Side-chain swaps in a nanobody against an archaeal Hsp20 protein

How does a binder grip a patch of beta strands where greasy side chains lie among charged ones? It has to cover the former while leaving the latter water or a polar partner. Here a nanobody faces that problem on an Hsp20 family protein from Candidatus Bathyarchaeota archaeon. Nothing below is measured: every structure and outcome is a prediction.

Target sequence: MKEPEPLIDIFQNGDNIMVVAELKGFRKENIKARVEKRRLVLSANAHGRSYHKILSLPKAVVPESMRMAYKNGVVEIILKKAIEAKAIKELAG

Starting nanobody: EVQLVESGGGLVQAGESLRLSCAASGSISSSYMVGWYRQPPGKQREGVAAISSSGDEFYAESVKGRFAISKANAKNTVYLQMNSLRPEDTAVYYCKVSDYSGSYWGQGTQVTVSS

Predicted structure:
């Protein structure tokens, strides 16, 4: 039994990361995404089929910023980049 | 059914620019997801740039700052401006458009960047 690996692409712009995943055979309500700083956990379950993938993101993200859209078998997840920079206050001279 | 035809590919030197066009046989609207993908020699297809369902532009890390995607709905055309080309950008470039009935791919246009 062969399990095809879904095509997953990670894109970026200035403020956001977009993950595009082809999850044919799943409905939007069967797809779940969860994020911890730099990891996106993507899962889907329907009709005895299941899918689970952990993705390393290029930047830390704000978990509550997640927006997910599903269109024609393609999942689009957008996450706002978090500030990884230290909150180190520069010493005023 | 939407047919897509890419054009604008060719042979260029490293550091030069190309603009790819993707002409669609039907209307493309802001509700379509559109993107450019590429298949380097001997490798699998990879995403290059996309316009999200909300209309925002996104890019693969390898092309960020060098490529720009756009679309002209009045012309049913998607563009990819490719600046500061590198030999590793050599690939067949494909346009993709998705709507509620399916995803459609063009036939591809070859881009070859020599050093």
């Amino acid at each position: 039994m062969k399990e095809p690996e879904p095509l997953i692409d990670i894109f970026q712009n200035g403020d956001n990361i977009m993950v595009v995943a082809e999850l044919k055979g799943f409905r939007k309500e069967n797809i779940k995404a969860r994020v911890e700083k730099r990891r996106l956990v993507l899962s889907a379950n329907a009709h005895g089929r299941s899918y689970h993938k952990i993705l390393s993101l290029p930047k830390a993200v704000v978990p509550e910023s997640m927006r997910m859209a599903y269109k024609n078998g393609v999942v689009e997840i957008i996450l706002k980049k978090a500030i990884e920079a230290k909150a180190i206050k520069e010493l005023a001279g | 059914e939407v047919q897509l035809v890419e054009s604008g590919g060719g042979l260029v030197q490293a550091g030069e620019s190309l603009r790819l066009s993707c002409a669609a046989s039907g209307s493309i609207s802001s509700s379509y997801m559109v993107g450019w993908y590429r298949q380097p020699p001997g490798k699998q297809r990879e995403g290059v740039a996309a316009i999200s369902s909300s209309g925002d532009e996104f890019y693969a890390e390898s092309v960020k700052g060098r490529f720009a995607i756009s679309k002209a709905n009045a012309k049913n055309t998607v563009y990819l401006q490719m600046n500061s080309l590198r030999p590793e950008d050599t690939a067949v470039y494909y346009c993709k458009v998705s709507d509620y009935s399916g995803s459609y791919w063009g036939q591809g246009t070859q881009v070859t960047v020599s050093s």

Numbering runs sequentially along each chain, without an antibody scheme. Swapped residues belong to the nanobody, and the partners they touch belong to the target. Each variant is built on the baseline, the best design so far, and compared with it.

Is S52Q/Y59R predicted to improve on the starting design? In CDR2, S52 grazes target M18, E76 and I78, while Y59 shares a backbone hydrogen bond with target Q12.

Prediction: No, a step backward. Q52 meets target M18 and bonds to E76, and R59 keeps the backbone bond. However, nanobody M33 and the S53 backbone lose their hold on target E76, so the longer glutamine may be disturbing its neighbours.

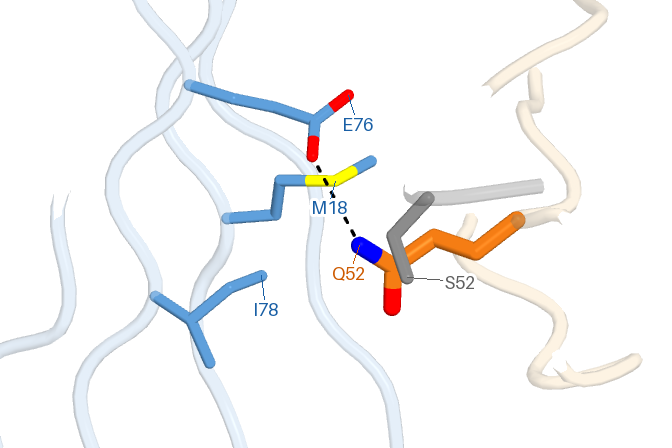
S52Q is shown near target M18, E76 and I78, with the old side chain gray, the new one orange and the target residues blue. Throughout, dashed lines are the polar contacts of just the one model drawn; the text follows the consensus of the predictions, so the two can differ.

Is it correct to say that M33R/S53R/F58M outperforms the baseline? M33 in CDR1 rests on target V74 and E76. In CDR2, S53 hydrogen-bonds to target E76, and F58 covers the patch around target F11 and M18.

Prediction: Incorrect; it underperforms badly. No reliable binding position emerges, so contacts cannot show which swap is responsible.

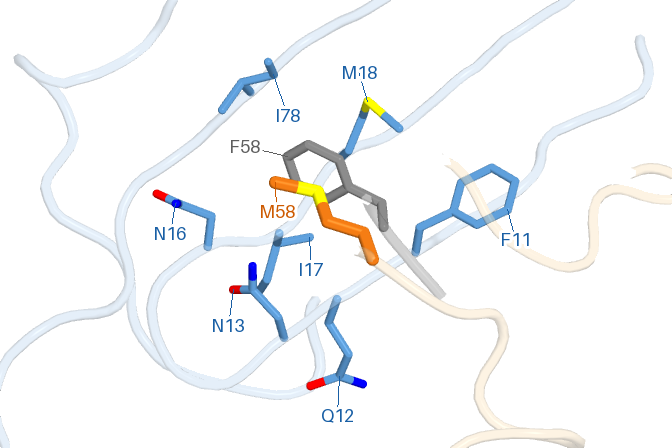
F58M is shown beside target F11, N13 and M18.

Should M33L go into affinity maturation? The methionine lies against target V74 and E76.

Prediction: Yes; it seems to boost modelled binding, and it joins the baseline. L33 settles on target M18 and V20, while nanobody Y32 gains contacts with target K71 and V74. The branched leucine probably fits this hydrophobic strand surface more snugly.

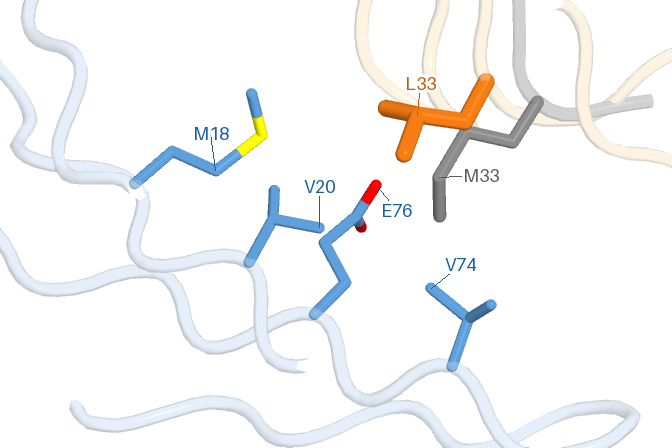
M33L is shown among target M18, V20, V74 and E76.

Is binding impaired by S53G/F58I? S53 holds target E76 through both backbone and side chain, and F58 spreads over target F11, Q12, N13, N16 and M18.

Prediction: Yes, computed binding is severely impaired. The complex is too uncertain to interpret, though losing the serine hydroxyl and placing a beta-branched residue at 58 could each contribute.

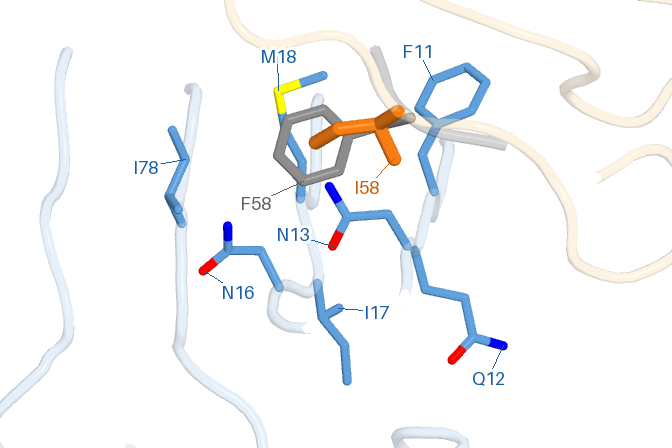
F58I is shown beside target F11, Q12 and M18.

Is D56E/Y59V/S103N expected to be an improvement? D56 in CDR2 skims target N13, Y59 pairs with the target Q12 backbone, and S103 in CDR3 brushes target E22 and V74.

Prediction: Yes, an improvement, and all three swaps carry forward. E56 hydrogen-bonds to target N16 and forms a salt bridge with R67, V59 keeps the backbone pairing, and N103 bonds to the target N72 backbone. Longer polar reach may help, but no swap can be credited alone.

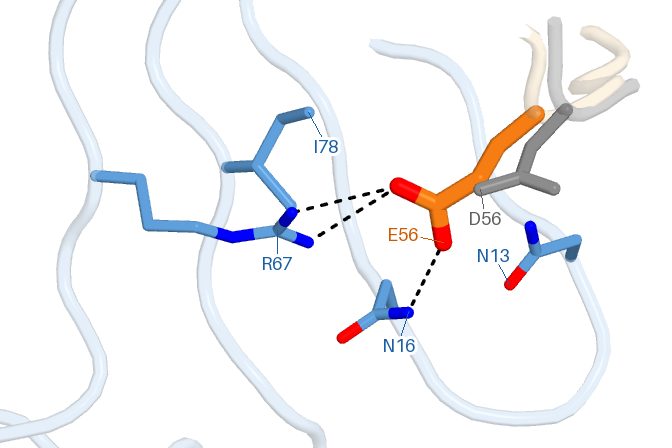
D56E is shown with target N13, N16 and R67.

Does Y32Q/S53R/G102R outperform the baseline? Y32 in CDR1 leans on target K71, S53 bonds to target E76, and G102 in CDR3 scarcely reaches target N72.

Prediction: No; performance is on par, so the baseline stays. Q32 has no lasting contact, and the R102 backbone bonds to target N72. R53 keeps its backbone bond and lies against target E76 and K71, where repulsion from the lysine may offset the added packing.

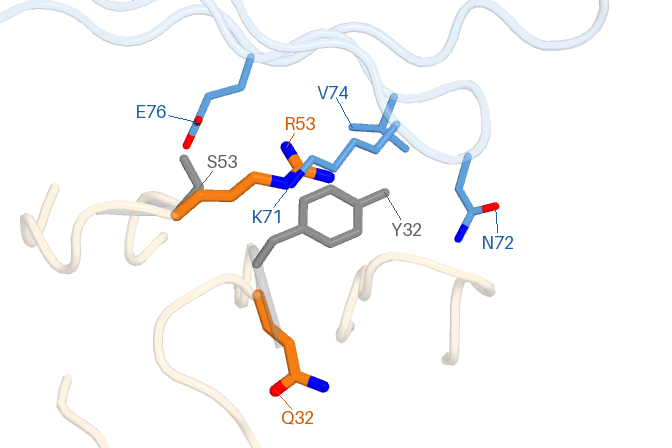
S53R and Y32Q are shown near target K71, N72 and E76.

Should Y32H/S53R be taken into maturation? Again, the tyrosine touches target K71 and the serine holds target E76.

Prediction: Optional; modelled binding seems unaffected, and the pair is left out. R53 now forms a salt bridge with target E76, while H32 has no steady partner. The gain and loss may cancel.

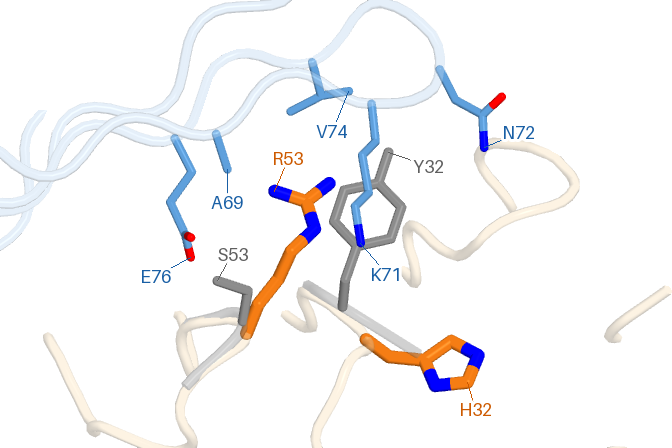
S53R and Y32H are shown near target K71, V74 and E76.

Does binding suffer with A50W/S52I/E57S? In CDR2, A50 sits on target F11, S52 lightly touches target M18, E76 and I78, and the E57 backbone bonds to target N13.

Prediction: Yes, it is expected to weaken. W50 reaches target F11, M18, V20 and E76, I52 meets target M18, and S57 keeps the backbone bond. Yet L33 loses target V20, and S53 loses its backbone bond to target E76. The added bulk seems to displace useful contacts.

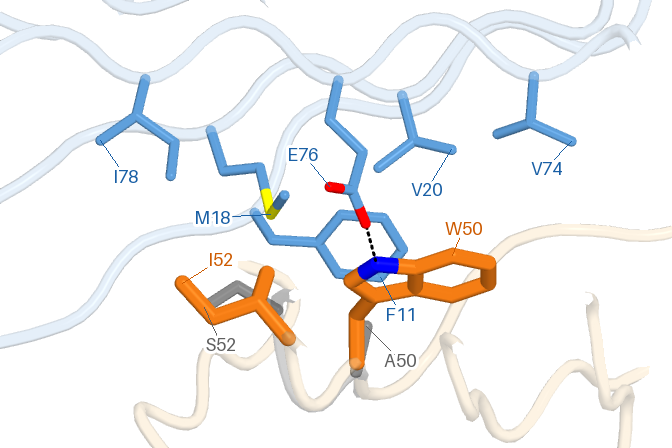
A50W and S52I are shown against target F11, M18, V20 and E76.

Is E56D/N103T predicted to improve on the baseline? E56 engages target N16 and R67, and N103 bonds to the target N72 backbone.

Prediction: No, roughly equal, so neither swap is kept. Both new residues make only glancing contact. The lost bonds therefore look dispensable, which hints, without proof, that Y59V contributes to the earlier gain.

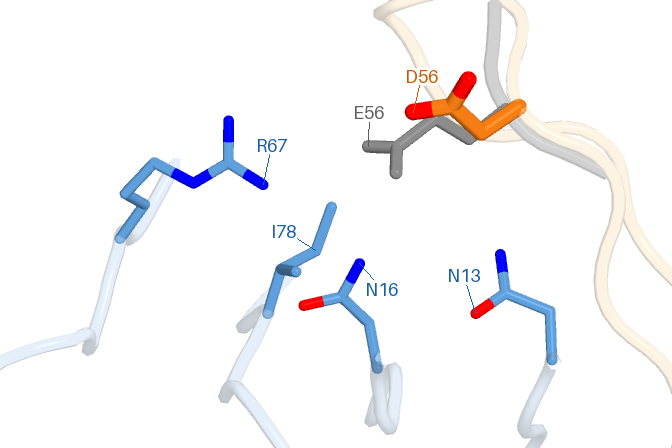
E56D is shown with target N13, N16 and R67.

Is it correct that F58N/D99Q beats the baseline? F58 spans the patch around target F11, M18 and I78, and the backbone of D99 in CDR3 bonds to target N72.

Prediction: Incorrect; it falls far short. The nanobody cannot be placed with confidence. One possibility is that a polar amide is poorly tolerated against those greasy target residues.

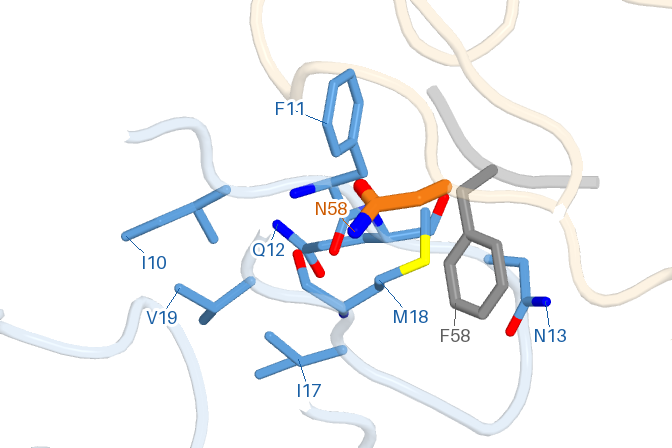
F58N is shown near target F11, N13 and M18, with the variant laid onto the earlier design's pose.

Does S53Y/E57F/F58L belong in affinity maturation? S53 bonds to target E76, the E57 backbone bonds to target N13, and F58 covers target F11, M18 and their neighbours.

Prediction: No; it seems to undermine computed binding. Y53 lies on target A69, K71 and E76, and both backbone bonds survive. But the serine's side-chain bond is gone, L58 misses target I17 and I78, and nanobody E56 loses its partners. These losses may together outweigh the new packing.

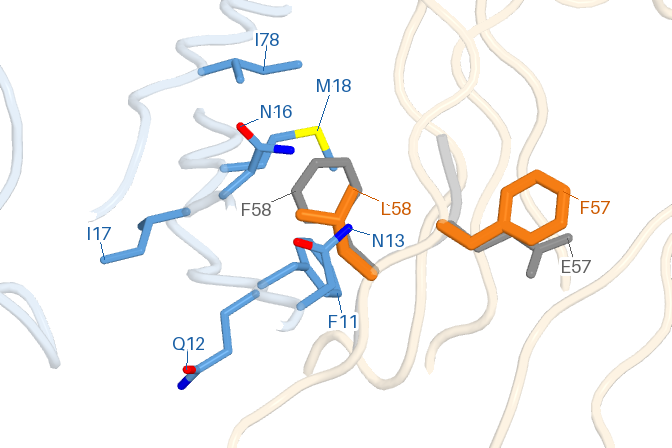
F58L and E57F are shown beside target F11, N13, M18 and I78.

Is binding impaired by D99Q alone? The aspartate contacts target N72 through its own backbone.

Prediction: No, modelled binding is preserved, and the baseline stands. Q99 makes the same bond, which needs no particular side chain. This points to F58N as the likely cause of the large loss with F58N/D99Q.

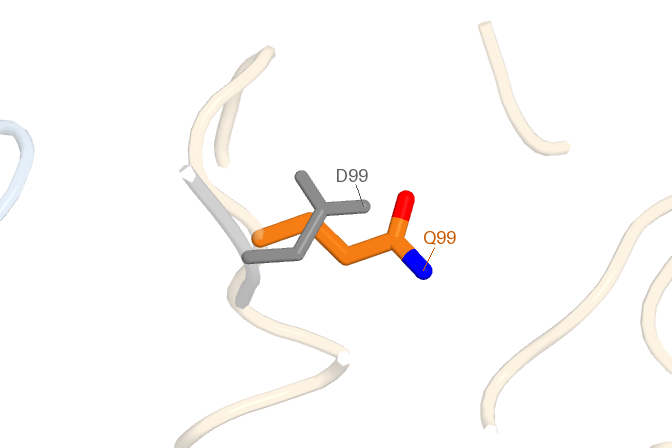
D99Q is shown with no target residue close enough to draw.

Is S98N/D99S expected to improve on the baseline? In CDR3, S98 just brushes target V74, and D99 makes its backbone bond to target N72.

Prediction: Yes, an improvement, and both swaps are kept. N98 bonds to the target K71 backbone and rests on V74, while S99 retains the backbone bond. Nanobody S31 and Y100 also engage target K71, although nanobody Y32 and N103 lose contacts. The pair may seat CDR3 better against this target turn.

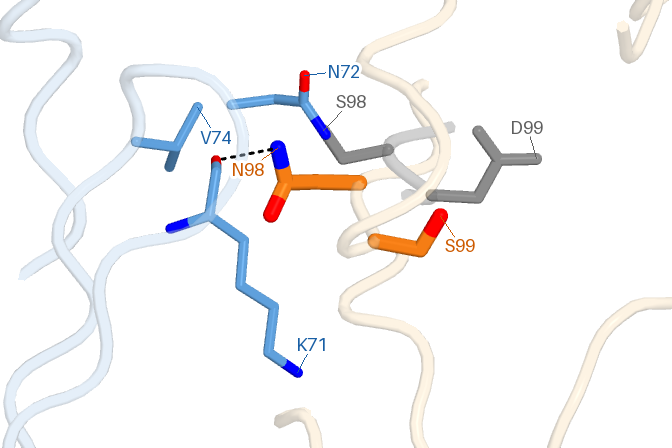
S98N and D99S are shown with target K71, N72 and V74.

Is it fair to say that Y100F outperforms the baseline? Y100 in CDR3 lies along target K71, and its backbone bonds to target N72.

Prediction: No; the two are on par, and tyrosine stays. F100 only grazes those residues, but nanobody N98 and N103 gain hydrogen bonds to target N72 and E22 respectively, perhaps compensating.

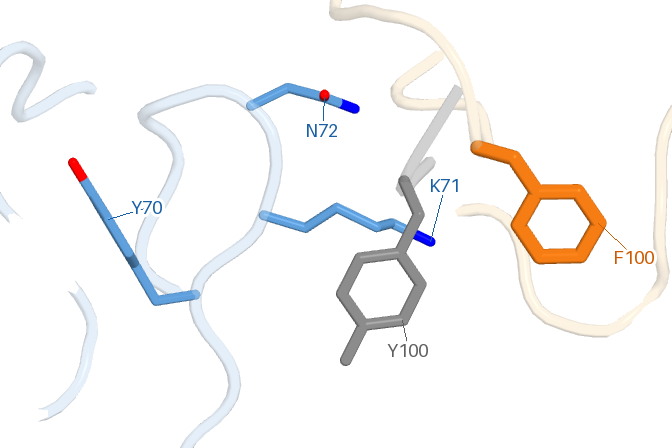
Y100F is shown near target Y70, K71 and N72.

Should S54T/F58G/S101Q go into maturation? S54 in CDR2 skims target I78, F58 covers the patch around target F11 and M18, and S101 in CDR3 skims target N72.

Prediction: Optional; computed binding seems unaffected, and the baseline is retained. All three new residues touch the target only lightly, while nanobody N98 and N103 gain hydrogen bonds. The contacts do not really explain why losing the ring costs so little. Perhaps an empty space is easier to accommodate than a mismatched side chain.

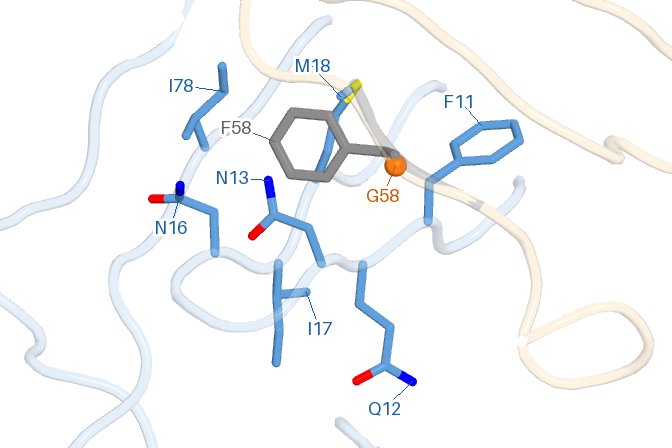
F58G is shown beside target F11, Q12, N13 and M18.

Is binding weakened by K96I? At the base of CDR3, K96 forms a salt bridge with target E22.

Prediction: No, it is expected to hold steady, and the swap is not adopted. I96 has no stable contact, but nanobody Y37 gains packing against target D9 and F11, as does N103 against target V74. These may compensate, or the bridge may be worth little.

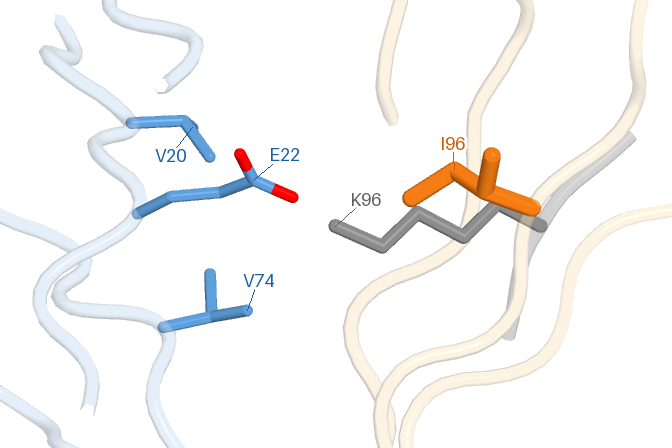
K96I is shown near target V20, E22 and V74.

Which design comes out best? It carries M33L/D56E/Y59V/S98N/D99S/S103N and is predicted to bind far better than the starting nanobody, with a confidently modelled interface.

Final sequence: EVQLVESGGGLVQAGESLRLSCAASGSISSSYLVGWYRQPPGKQREGVAAISSSGEEFVAESVKGRFAISKANAKNTVYLQMNSLRPEDTAVYYCKVNSYSGNYWGQGTQVTVSS

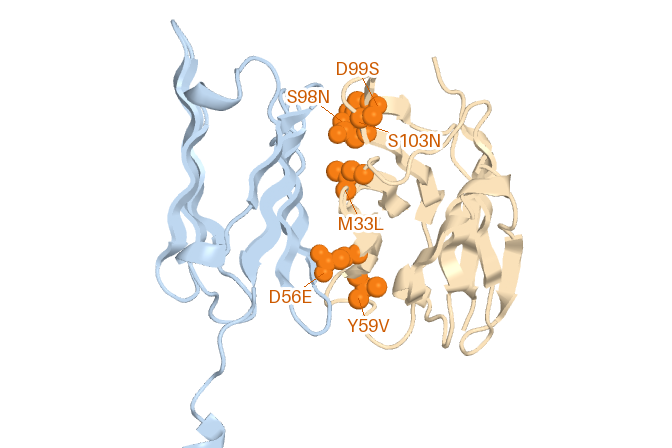
The whole final complex is shown with the target pale blue, the nanobody pale orange and the changed side chains as orange spheres.

What does this target want from a binder? The predictions favor a compact hydrophobic centre, with leucine at 33 on target M18 and V20, the only gain traced to a single swap. They favor small residues beside it, at 50 and 52, and keeping phenylalanine at 58 over target F11 and M18. Glycine at 58 is tolerated in one combination, whereas variants carrying methionine, isoleucine, asparagine or leucine there all fare worse, each alongside other swaps.

Around that centre, the favored designs run backbone hydrogen bonds from 53, 57 and 59 to target E76, N13 and Q12, with valine at 59. They also set the small polar pair N98 and S99 against target K71, N72 and V74. Salt bridges from 56 and 96 appear optional. The predictions argue against a polar amide at 58, and against bulk at 50 and 52 that adds contacts while displacing existing ones.